Design review: an antibody Fv against a Microcystis DUF4327 domain-containing protein

Target sequence: MTKQAVAHPMVKFQRKASKWIDAKVVKPSDSIWKLALLYGDEWAYWKQELLDFGFSMQDPLSEVVAVEAWDEE

Starting Fv: VH: QVQLKESGPGLVAPSQSLSITCTVSGFSLTDYSVHWVRQPPGKGLEWLGVIFLSGYKAYNSALMSRLSINRDNSKSQVFLKLNSLQTDDTAIYYCARVDWWGESMRIYWGQGTLVTVSA VL: DIQMTQSPASLSASVGETVTITCRASENIKNRLAWYQHKQGKSPQLLVYNANNLQEGVPSRFSGSGSGTQFSLKINSLQPEDFGSYYCQHNFNGRRTFGGGTKLEIK

Computed backbone of the complex, before any changes:
Amino acid sequence: MTKQAVAHPMVKFQRKASKWIDAKVVKPSDSIWKLALLYGDEWAYWKQELLDFGFSMQDPLSEVVAVEAWDEE
Amino acid sequence: QVQLKESGPGLVAPSQSLSITCTVSGFSLTDYSVHWVRQPPGKGLEWLGVIFLSGYKAYNSALMSRLSINRDNSKSQVFLKLNSLQTDDTAIYYCARVDWWGESMRIYWGQGTLVTVSA
Amino acid sequence: DIQMTQSPASLSASVGETVTITCRASENIKNRLAWYQHKQGKSPQLLVYNANNLQEGVPSRFSGSGSGTQFSLKINSLQPEDFGSYYCQHNFNGRRTFGGGTKLEIK
């Protein structure tokens, strides 16, 4: 079965976090939860997804942004 | 109140397909992931797969060629389908919701449904 | 998938004893390890998440430790209600794998 590459839900998170790192709003060594205020109303959703994918809110942002390929089917 | 309840066929013949429905109440499927787990008689727990908040799915790699998980958000239902049944697919099948309250994890389990695969 | 090797497969102990169950992951899973109790006829119950965080309502005689590839569940002063099966499970990469289980029986 051939399937068009579908964006993993964490890809959207990675892109936004990378932009904030590039803009020096946060550092790669900062904890994931530091993004809570930046995400605002969307944070409840992303917190659940991150935890479901095995991230802790205390993990550094570098761990999310360094993932080169998510497991896609 | 958060509840999950599995409903399955009970008895199924080998080589046929298994369909189990997890009916949920007290929450929206777009807010929480739902996992599937089974336990064959006299054996250990086996994780089957998950459907995430987004609808993205992941499967136990040993079963992924035969297994699919889908949901219907409007009916509050998650579906497990397992094809090409063998007798060792006999098990109690569970669905479960995983919550995170802050950093605290909670799990809400269904009661489980026994599926027997026998000629 | 990440393999979880759990030992021992079965264990006999008396009420009041202290027991330890171990779990080894085939690769580094940081602290993403949970412990479950599963009694016959009931749904599994979460005891510990993220290696050492005790679930709400679980007695303090249970404790988890470890990181990386080596993890332990310790049960101090065993009570009659502690007999049953125990499973570790990783949750490192969006997927899950249970260990083979440990059946804890009264001596």
């Amino acid at each position: 079965m051939t399937k068009q590459a579908v964006a993993h839900p964490m890809v959207k998170f990675q892109r936004k976090a990378s932009k904030w790192i590039d803009a020096k709003v946060v550092k790669p060594s900062d904890s994931i939860w530091k993004l809570a205020l930046l995400y605002g109303d969307e944070w409840a959703y992303w917190k659940q997804e991150l935890l479901d994918f095995g991230f802790s809110m205390q993990d550094p942002l570098s761990e999310v942004v360094a993932v080169e390929a998510w497991d896609e089917e | 109140q958060v509840q999950l309840k599995e409903s399955g066929p009970g008895l199924v013949a080998p080589s046929q397909s298994l369909s189990i429905t997890c009916t949920v109440s007290g929450f929206s499927l777009t807010d929480y992931s739902v996992h599937w787990v089974r336990q064959p008689p006299g054996k250990g727990l086996e994780w089957l797969g998950v459907i995430f908040l987004s609808g993205y799915k992941a499967y136990n790699s040993a079963l992924m060629s035969r297994l699919s998980i889908n949901r219907d958000n409007s009916k509050s239902q998650v579906f497990l389908k397992l094809n090409s049944l063998q007798t060792d697919d006999t098990a109690i099948y569970y669905c479960a919701r995983v919550d995170w309250w802050g950093e605290s994890m909670r799990i809400y389990w269904g009661q489980g449904t026994l599926v027997t695969v026998s000629a | 998938d990440i393999q979880m090797t759990q030992s021992p497969a079965s264990l006999s102990a008396s009420v009041g004893e202290t027991v330890t169950i171990t779990c080894r992951a085939s690769e580094n899973i940081k602290n993403r390890l949970a412990w479950y109790q599963h009694k016959q006829g009931k749904s599994p119950q979460l005891l510990v998440y993220n290696a050492n965080n005790l679930q709400e309502g679980v007695p303090s005689r249970f404790s988890g430790s470890g990181s990386g590839t080596q993890f332990s569940l310790k049960i101090n002063s065993l009570q009659p209600e502690d007999f049953g099966s125990y499973y570790c499970q990783h949750n490192f990469n969006g997927r899950r794998t249970f260990g083979g289980g440990t059946k804890l029986e009264i001596k």

The site centres on target residues Y45 to D59, an acidic stretch running from a helix into a loop. Target D52 takes hydrogen bonds from heavy-chain S33 and W100 and light-chain R96, while the heavy chain also reaches both ends of the target, around H8 and D71. Numbering is sequential along each chain.

Every structure and effect reported here is computed, not measured. Each design is made from and compared with the working design, the best one so far.

1. Heavy-chain G102N comes with light-chain R32Y and N91F. R32 hydrogen-bonds to the target G54 backbone, lies against F55 and forms a salt bridge with D59; the other two only graze the target. The predicted grip of this variant loosens sharply. No reliable binding pose emerges, so the loss cannot be traced to one edit.

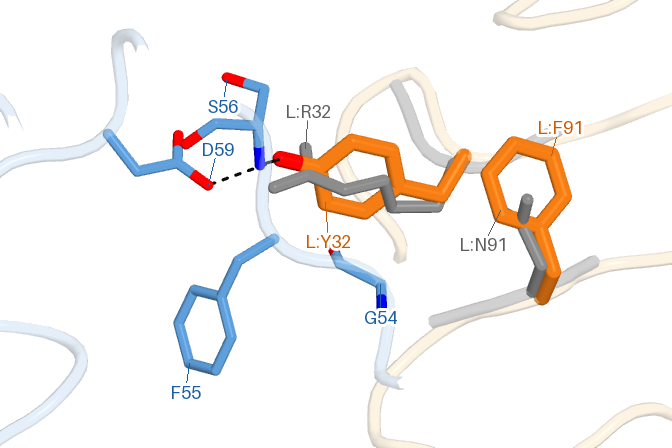
Light-chain R32Y and N91F beside target G54, F55, S56 and D59, with old side chains gray, new ones orange and target residues blue. Dashes in these pictures mark polar contacts in a single prediction; the description keeps to bonds found in a majority of the models.

2. Heavy-chain D31P and G102S and light-chain F92Y replace residues that brush target Q48, K47/L51 and F53/G54, respectively. With these introduced, predicted affinity falls. The complex cannot be modelled with confidence. Adding proline and removing glycine both restrict the backbone, which may disturb the loops.

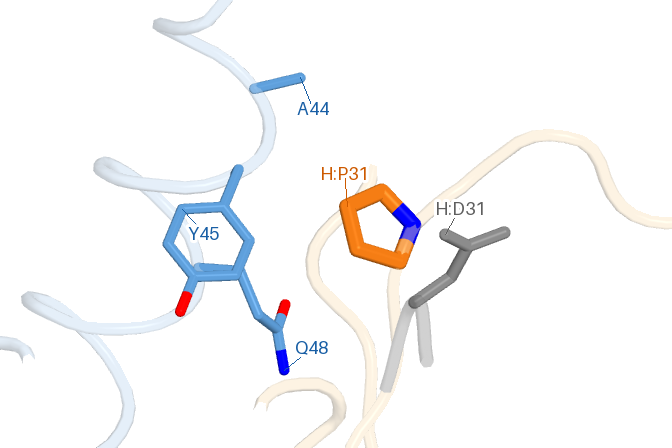
Heavy-chain D31P beside target A44, Y45 and Q48.

3. Heavy-chain S54R is paired with light-chain R95G. S54 lightly touches target P9, Y45 and E49, and R95 has no stable contact. Computed binding suffers, and the pose is uncertain. Arginine may be too large for the serine's space, though a glycine could also slacken the light-chain loop.

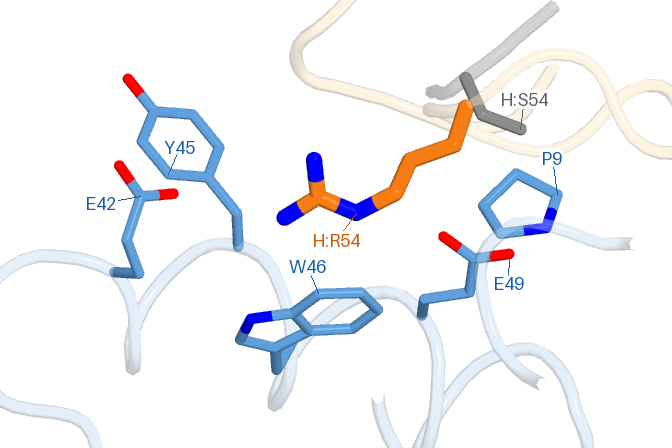
Heavy-chain S54R beside target P9, Y45 and E49.

4. Heavy-chain L53I alters a residue resting on target Y45, Q48 and E49, and light-chain N93L one that just reaches target F53. The modelled grip tightens greatly, and both edits enter the working design. I53 keeps the same partners, while L93 meets target F55, V67 and W70 and forms a backbone hydrogen bond with F53. Heavy-chain Y56 and K57 also engage target Q4. Covering the hydrophobic patch plausibly helps, but neither edit is tested alone.

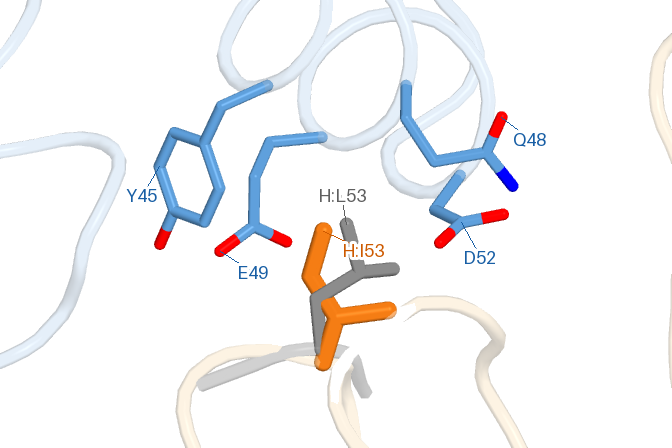
Heavy-chain L53I beside target Y45, Q48, E49 and D52.

5. Heavy-chain F52L removes a ring lying against target D52 and F53. With leucine introduced, predicted affinity falls steeply. It reaches only F53, and contacts elsewhere with target P9, M57 and W70 disappear. The ring probably fills the centre of the interface and seats the surrounding loops.

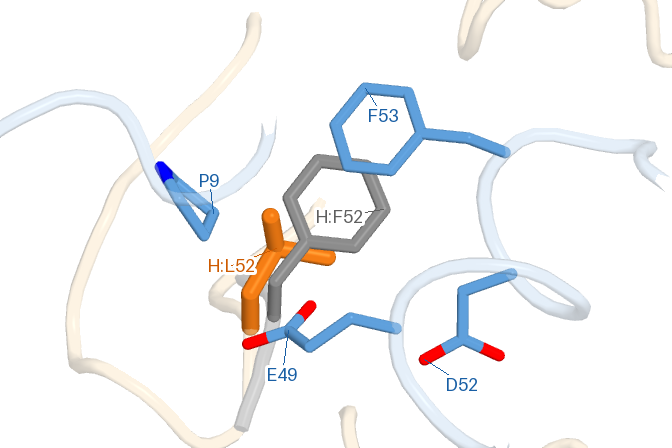
Heavy-chain F52L beside target P9, E49, D52 and F53.

6. Heavy-chain W100T replaces a residue that leans on target L51 and hydrogen-bonds to D52. Binding is predicted to suffer. Threonine keeps the L51 contact but not the bond, and heavy-chain E103 loses its bonds to target S56 and M57. The short side chain apparently cannot match the indole's reach.

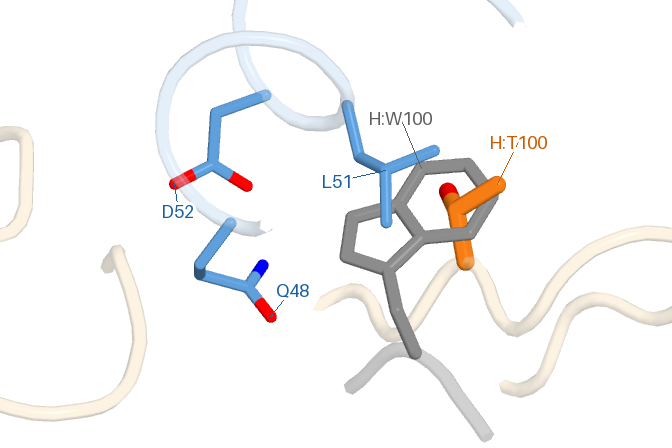
Heavy-chain W100T beside target Q48, L51 and D52.

7. Heavy-chain S54Q joins light-chain R32I and L93T. S54 contacts target P9, R32 holds G54 and D59, and L93 covers the F55/V67/W70 patch. The computed grip loosens markedly, with no dependable pose. Disturbing three contact points together may be more than the interface tolerates.

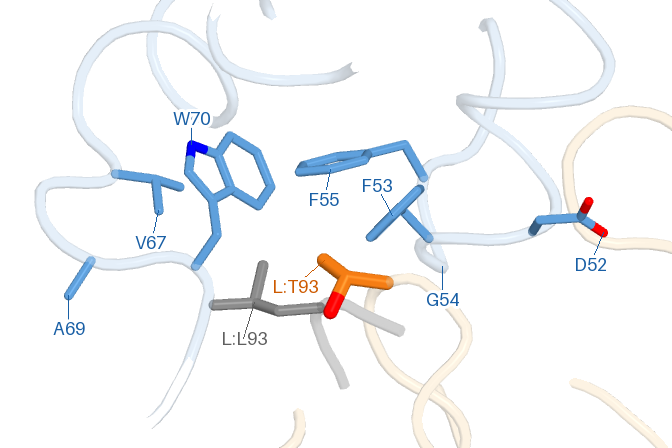
Light-chain L93T, overlaid on the earlier design's pose, beside target F53, F55, V67 and W70.

8. Heavy-chain A58Y enlarges a residue with no stable target contact. With tyrosine introduced, predicted affinity rises, and the edit is carried forward. Y58 lies against target H8 and F53 and hydrogen-bonds to H8 and the W70 backbone. Bridging these distant parts of the sequence seems to outweigh the loss of heavy-chain E103 contacts with target L51 and M57.

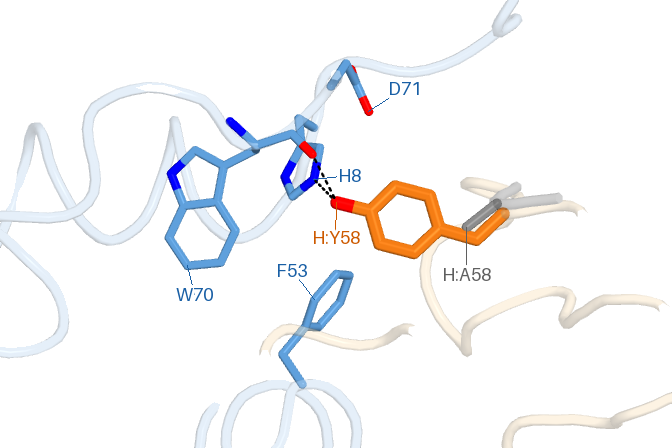
Heavy-chain A58Y beside target H8, F53, W70 and D71.

9. Heavy-chain K57A, D99G and W101I come together. Only K57 has a steady contact, through its backbone to target Q4. Modelled binding improves, and all three join the working design. A57 keeps that bond, G99 grazes target Q48, and I101 has no lasting partner. Heavy-chain E103 regains target L51 and M57, and light-chain N91 bonds to the target D52 backbone. The benefit is probably indirect and cannot be assigned to one edit.

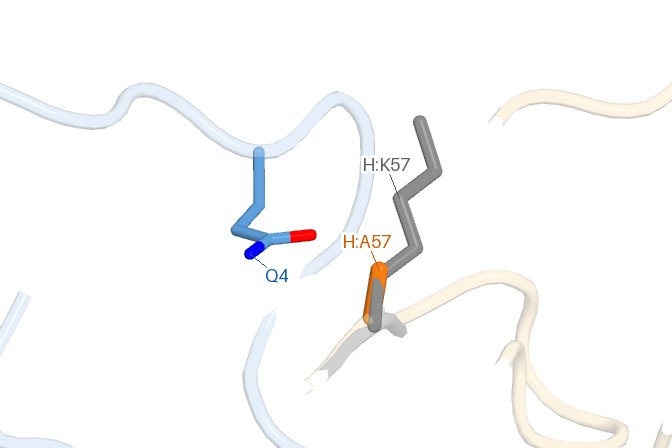
Heavy-chain K57A beside target Q4.

10. Light-chain R95D reverses the charge of a residue that now forms a salt bridge with target D71. The predicted grip loosens. D95 finds no stable partner, and other contacts shift in both directions. The target's acidic tail, D71 to E73, likely repels aspartate where it attracts arginine.

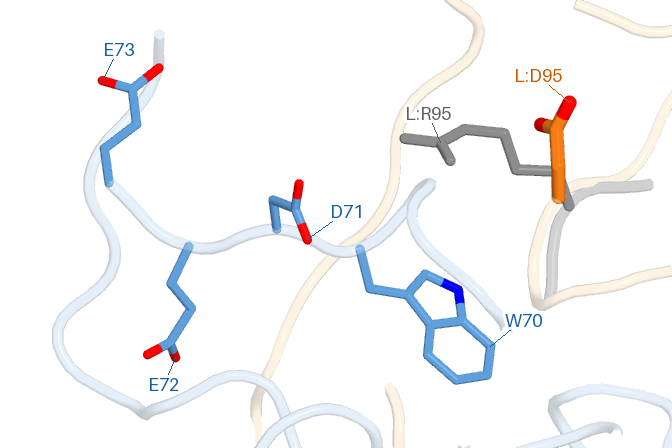
Light-chain R95D beside target W70, D71, E72 and E73.

11. Light-chain L93R replaces the leucine resting on target F55 and V67. With arginine introduced, computed affinity holds about steady, and the working design keeps leucine. R93 lies against target W70 and makes a backbone hydrogen bond with F53, which may offset the lost hydrophobic contacts.

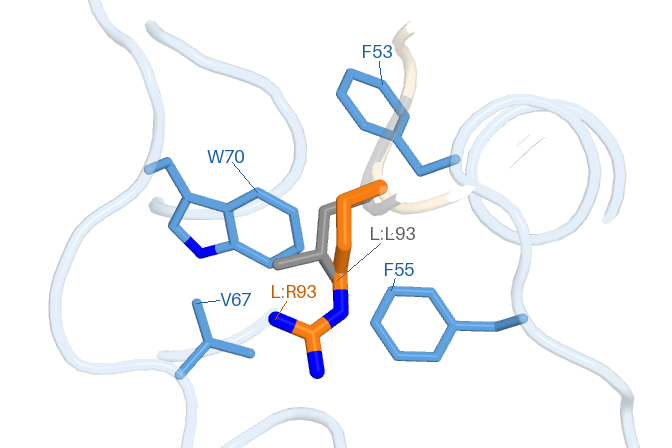
Light-chain L93R beside target F53, F55, V67 and W70.

12. Heavy-chain Y58F accompanies light-chain K30R. Y58 hydrogen-bonds to target H8 and W70, and K30 pairs with target D59 and E63. Predicted binding suffers badly. F58 keeps the ring contacts without the hydrogen bonds, R30 retains only E63, and light-chain N91 and R96 release the target D52 backbone. The missing hydroxyl is a likely cause, although K30R may contribute.

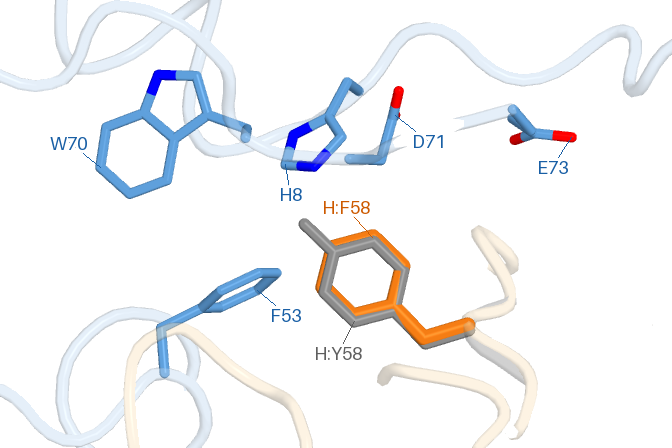
Heavy-chain Y58F beside target H8, F53, W70 and D71.

13. Light-chain R32Q changes the residue bonded to target D59 and the G54 backbone. The modelled grip neither tightens nor loosens appreciably, and arginine stays. Q32 still touches G54 but loses both polar interactions. These appear dispensable here, perhaps because light-chain K30 also pairs with D59.

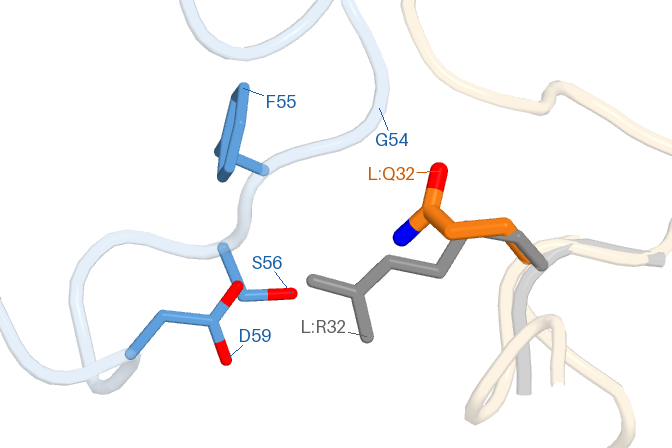
Light-chain R32Q beside target G54, F55, S56 and D59.

14. Heavy-chain Y56L comes with light-chain L93W. Y56 spans target Q4 and V6 to P9 and hydrogen-bonds to D71; L93 covers target F55 and V67. With both introduced, predicted affinity drops sharply. W93 keeps its patch and adds target F53, but L56 touches only H8. Heavy-chain A57 loses target Q4 as new contacts form with K3. This suggests that the target's N-terminal segment shifts without the tyrosine, though the bulky tryptophan may share responsibility.

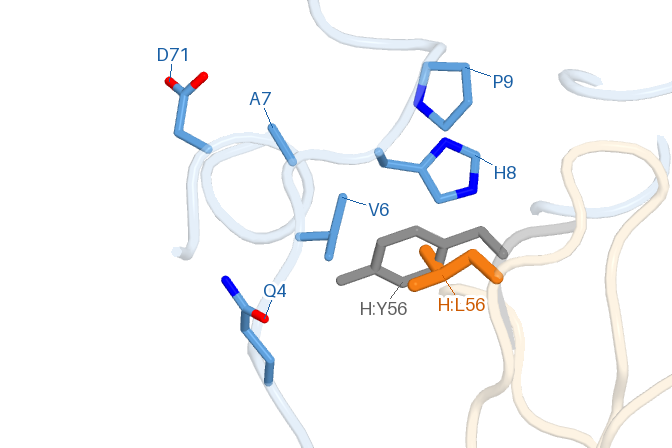
Heavy-chain Y56L beside target Q4, V6, A7, H8, P9 and D71.

15. Heavy-chain Y58R is combined with light-chain G94Y. Y58 sits among target H8, F53, W70 and D71, and G94 shares a backbone hydrogen bond with F53. Computed binding suffers heavily, and no trustworthy pose results. Losing the bridging ring, crowding the glycine's position, or both could explain it.

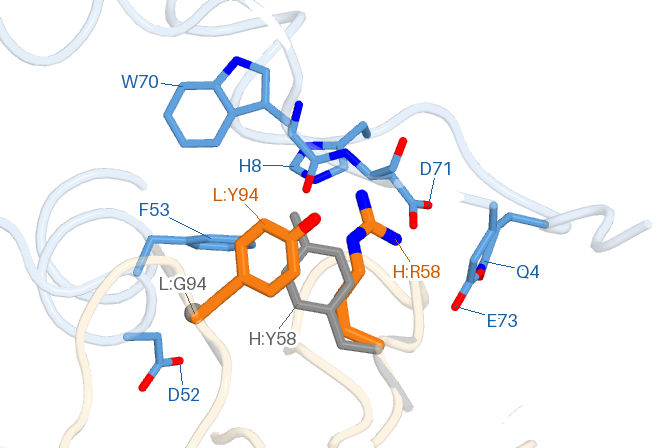
Heavy-chain Y58R and light-chain G94Y, overlaid on the earlier design's pose, beside target H8, F53, W70 and D71.

16. Heavy-chain F52W and light-chain L93N alter the contacts with target D52/F53 and F55/V67, respectively. The predicted grip loosens greatly. W52 keeps F53 but trades D52 for H8 and P9, while N93 makes only a backbone bond with F53. An oversized central ring and an uncovered hydrophobic patch are both plausible causes.

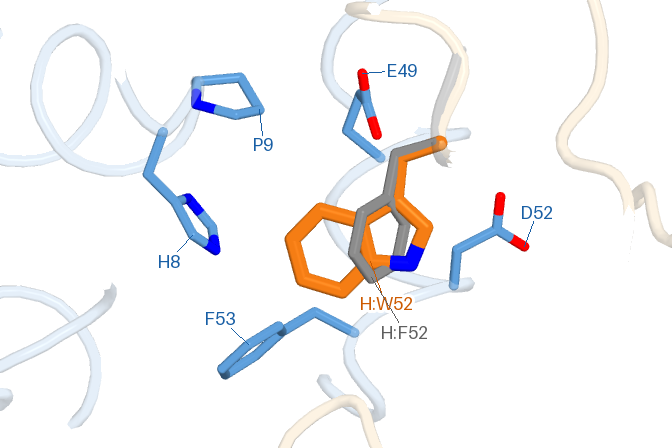
Heavy-chain F52W beside target H8, P9, D52 and F53.

Design 9 is the best overall, with a confidently modelled interface and far better predicted binding than the start. It carries heavy-chain L53I, K57A, A58Y, D99G and W101I, and light-chain N93L.

Final Fv: VH: QVQLKESGPGLVAPSQSLSITCTVSGFSLTDYSVHWVRQPPGKGLEWLGVIFISGYAYYNSALMSRLSINRDNSKSQVFLKLNSLQTDDTAIYYCARVGWIGESMRIYWGQGTLVTVSA VL: DIQMTQSPASLSASVGETVTITCRASENIKNRLAWYQHKQGKSPQLLVYNANNLQEGVPSRFSGSGSGTQFSLKINSLQPEDFGSYYCQHNFLGRRTFGGGTKLEIK

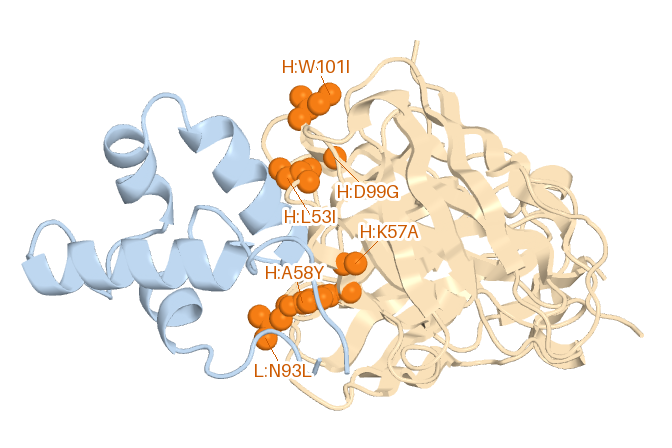
The final complex, with the target pale blue, the binder pale orange and side chains that differ from the start as orange spheres.

The predictions favor an aromatic heavy-chain core: phenylalanine at 52 against target D52 and F53, tryptophan at 100 reaching L51 and D52, and tyrosine at 58 linking H8, F53 and W70. Single edits support each of these, whereas the case for heavy-chain Y56 along the target's N-terminal segment rests on a paired edit. In the light chain, they favor arginine over aspartate at 95, facing the acidic tail. Light-chain 93 accepts leucine or arginine at the target's F55/V67/W70 patch, and light-chain 32 tolerates glutamine.

The clearest changes to avoid are shrinking heavy-chain F52 or W100 and placing an acid at light-chain 95. Combined edits also argue, less directly, against enlarging heavy-chain F52, removing the heavy-chain Y58 hydroxyl, or adding bulk at heavy-chain S54, heavy-chain G102 or light-chain G94.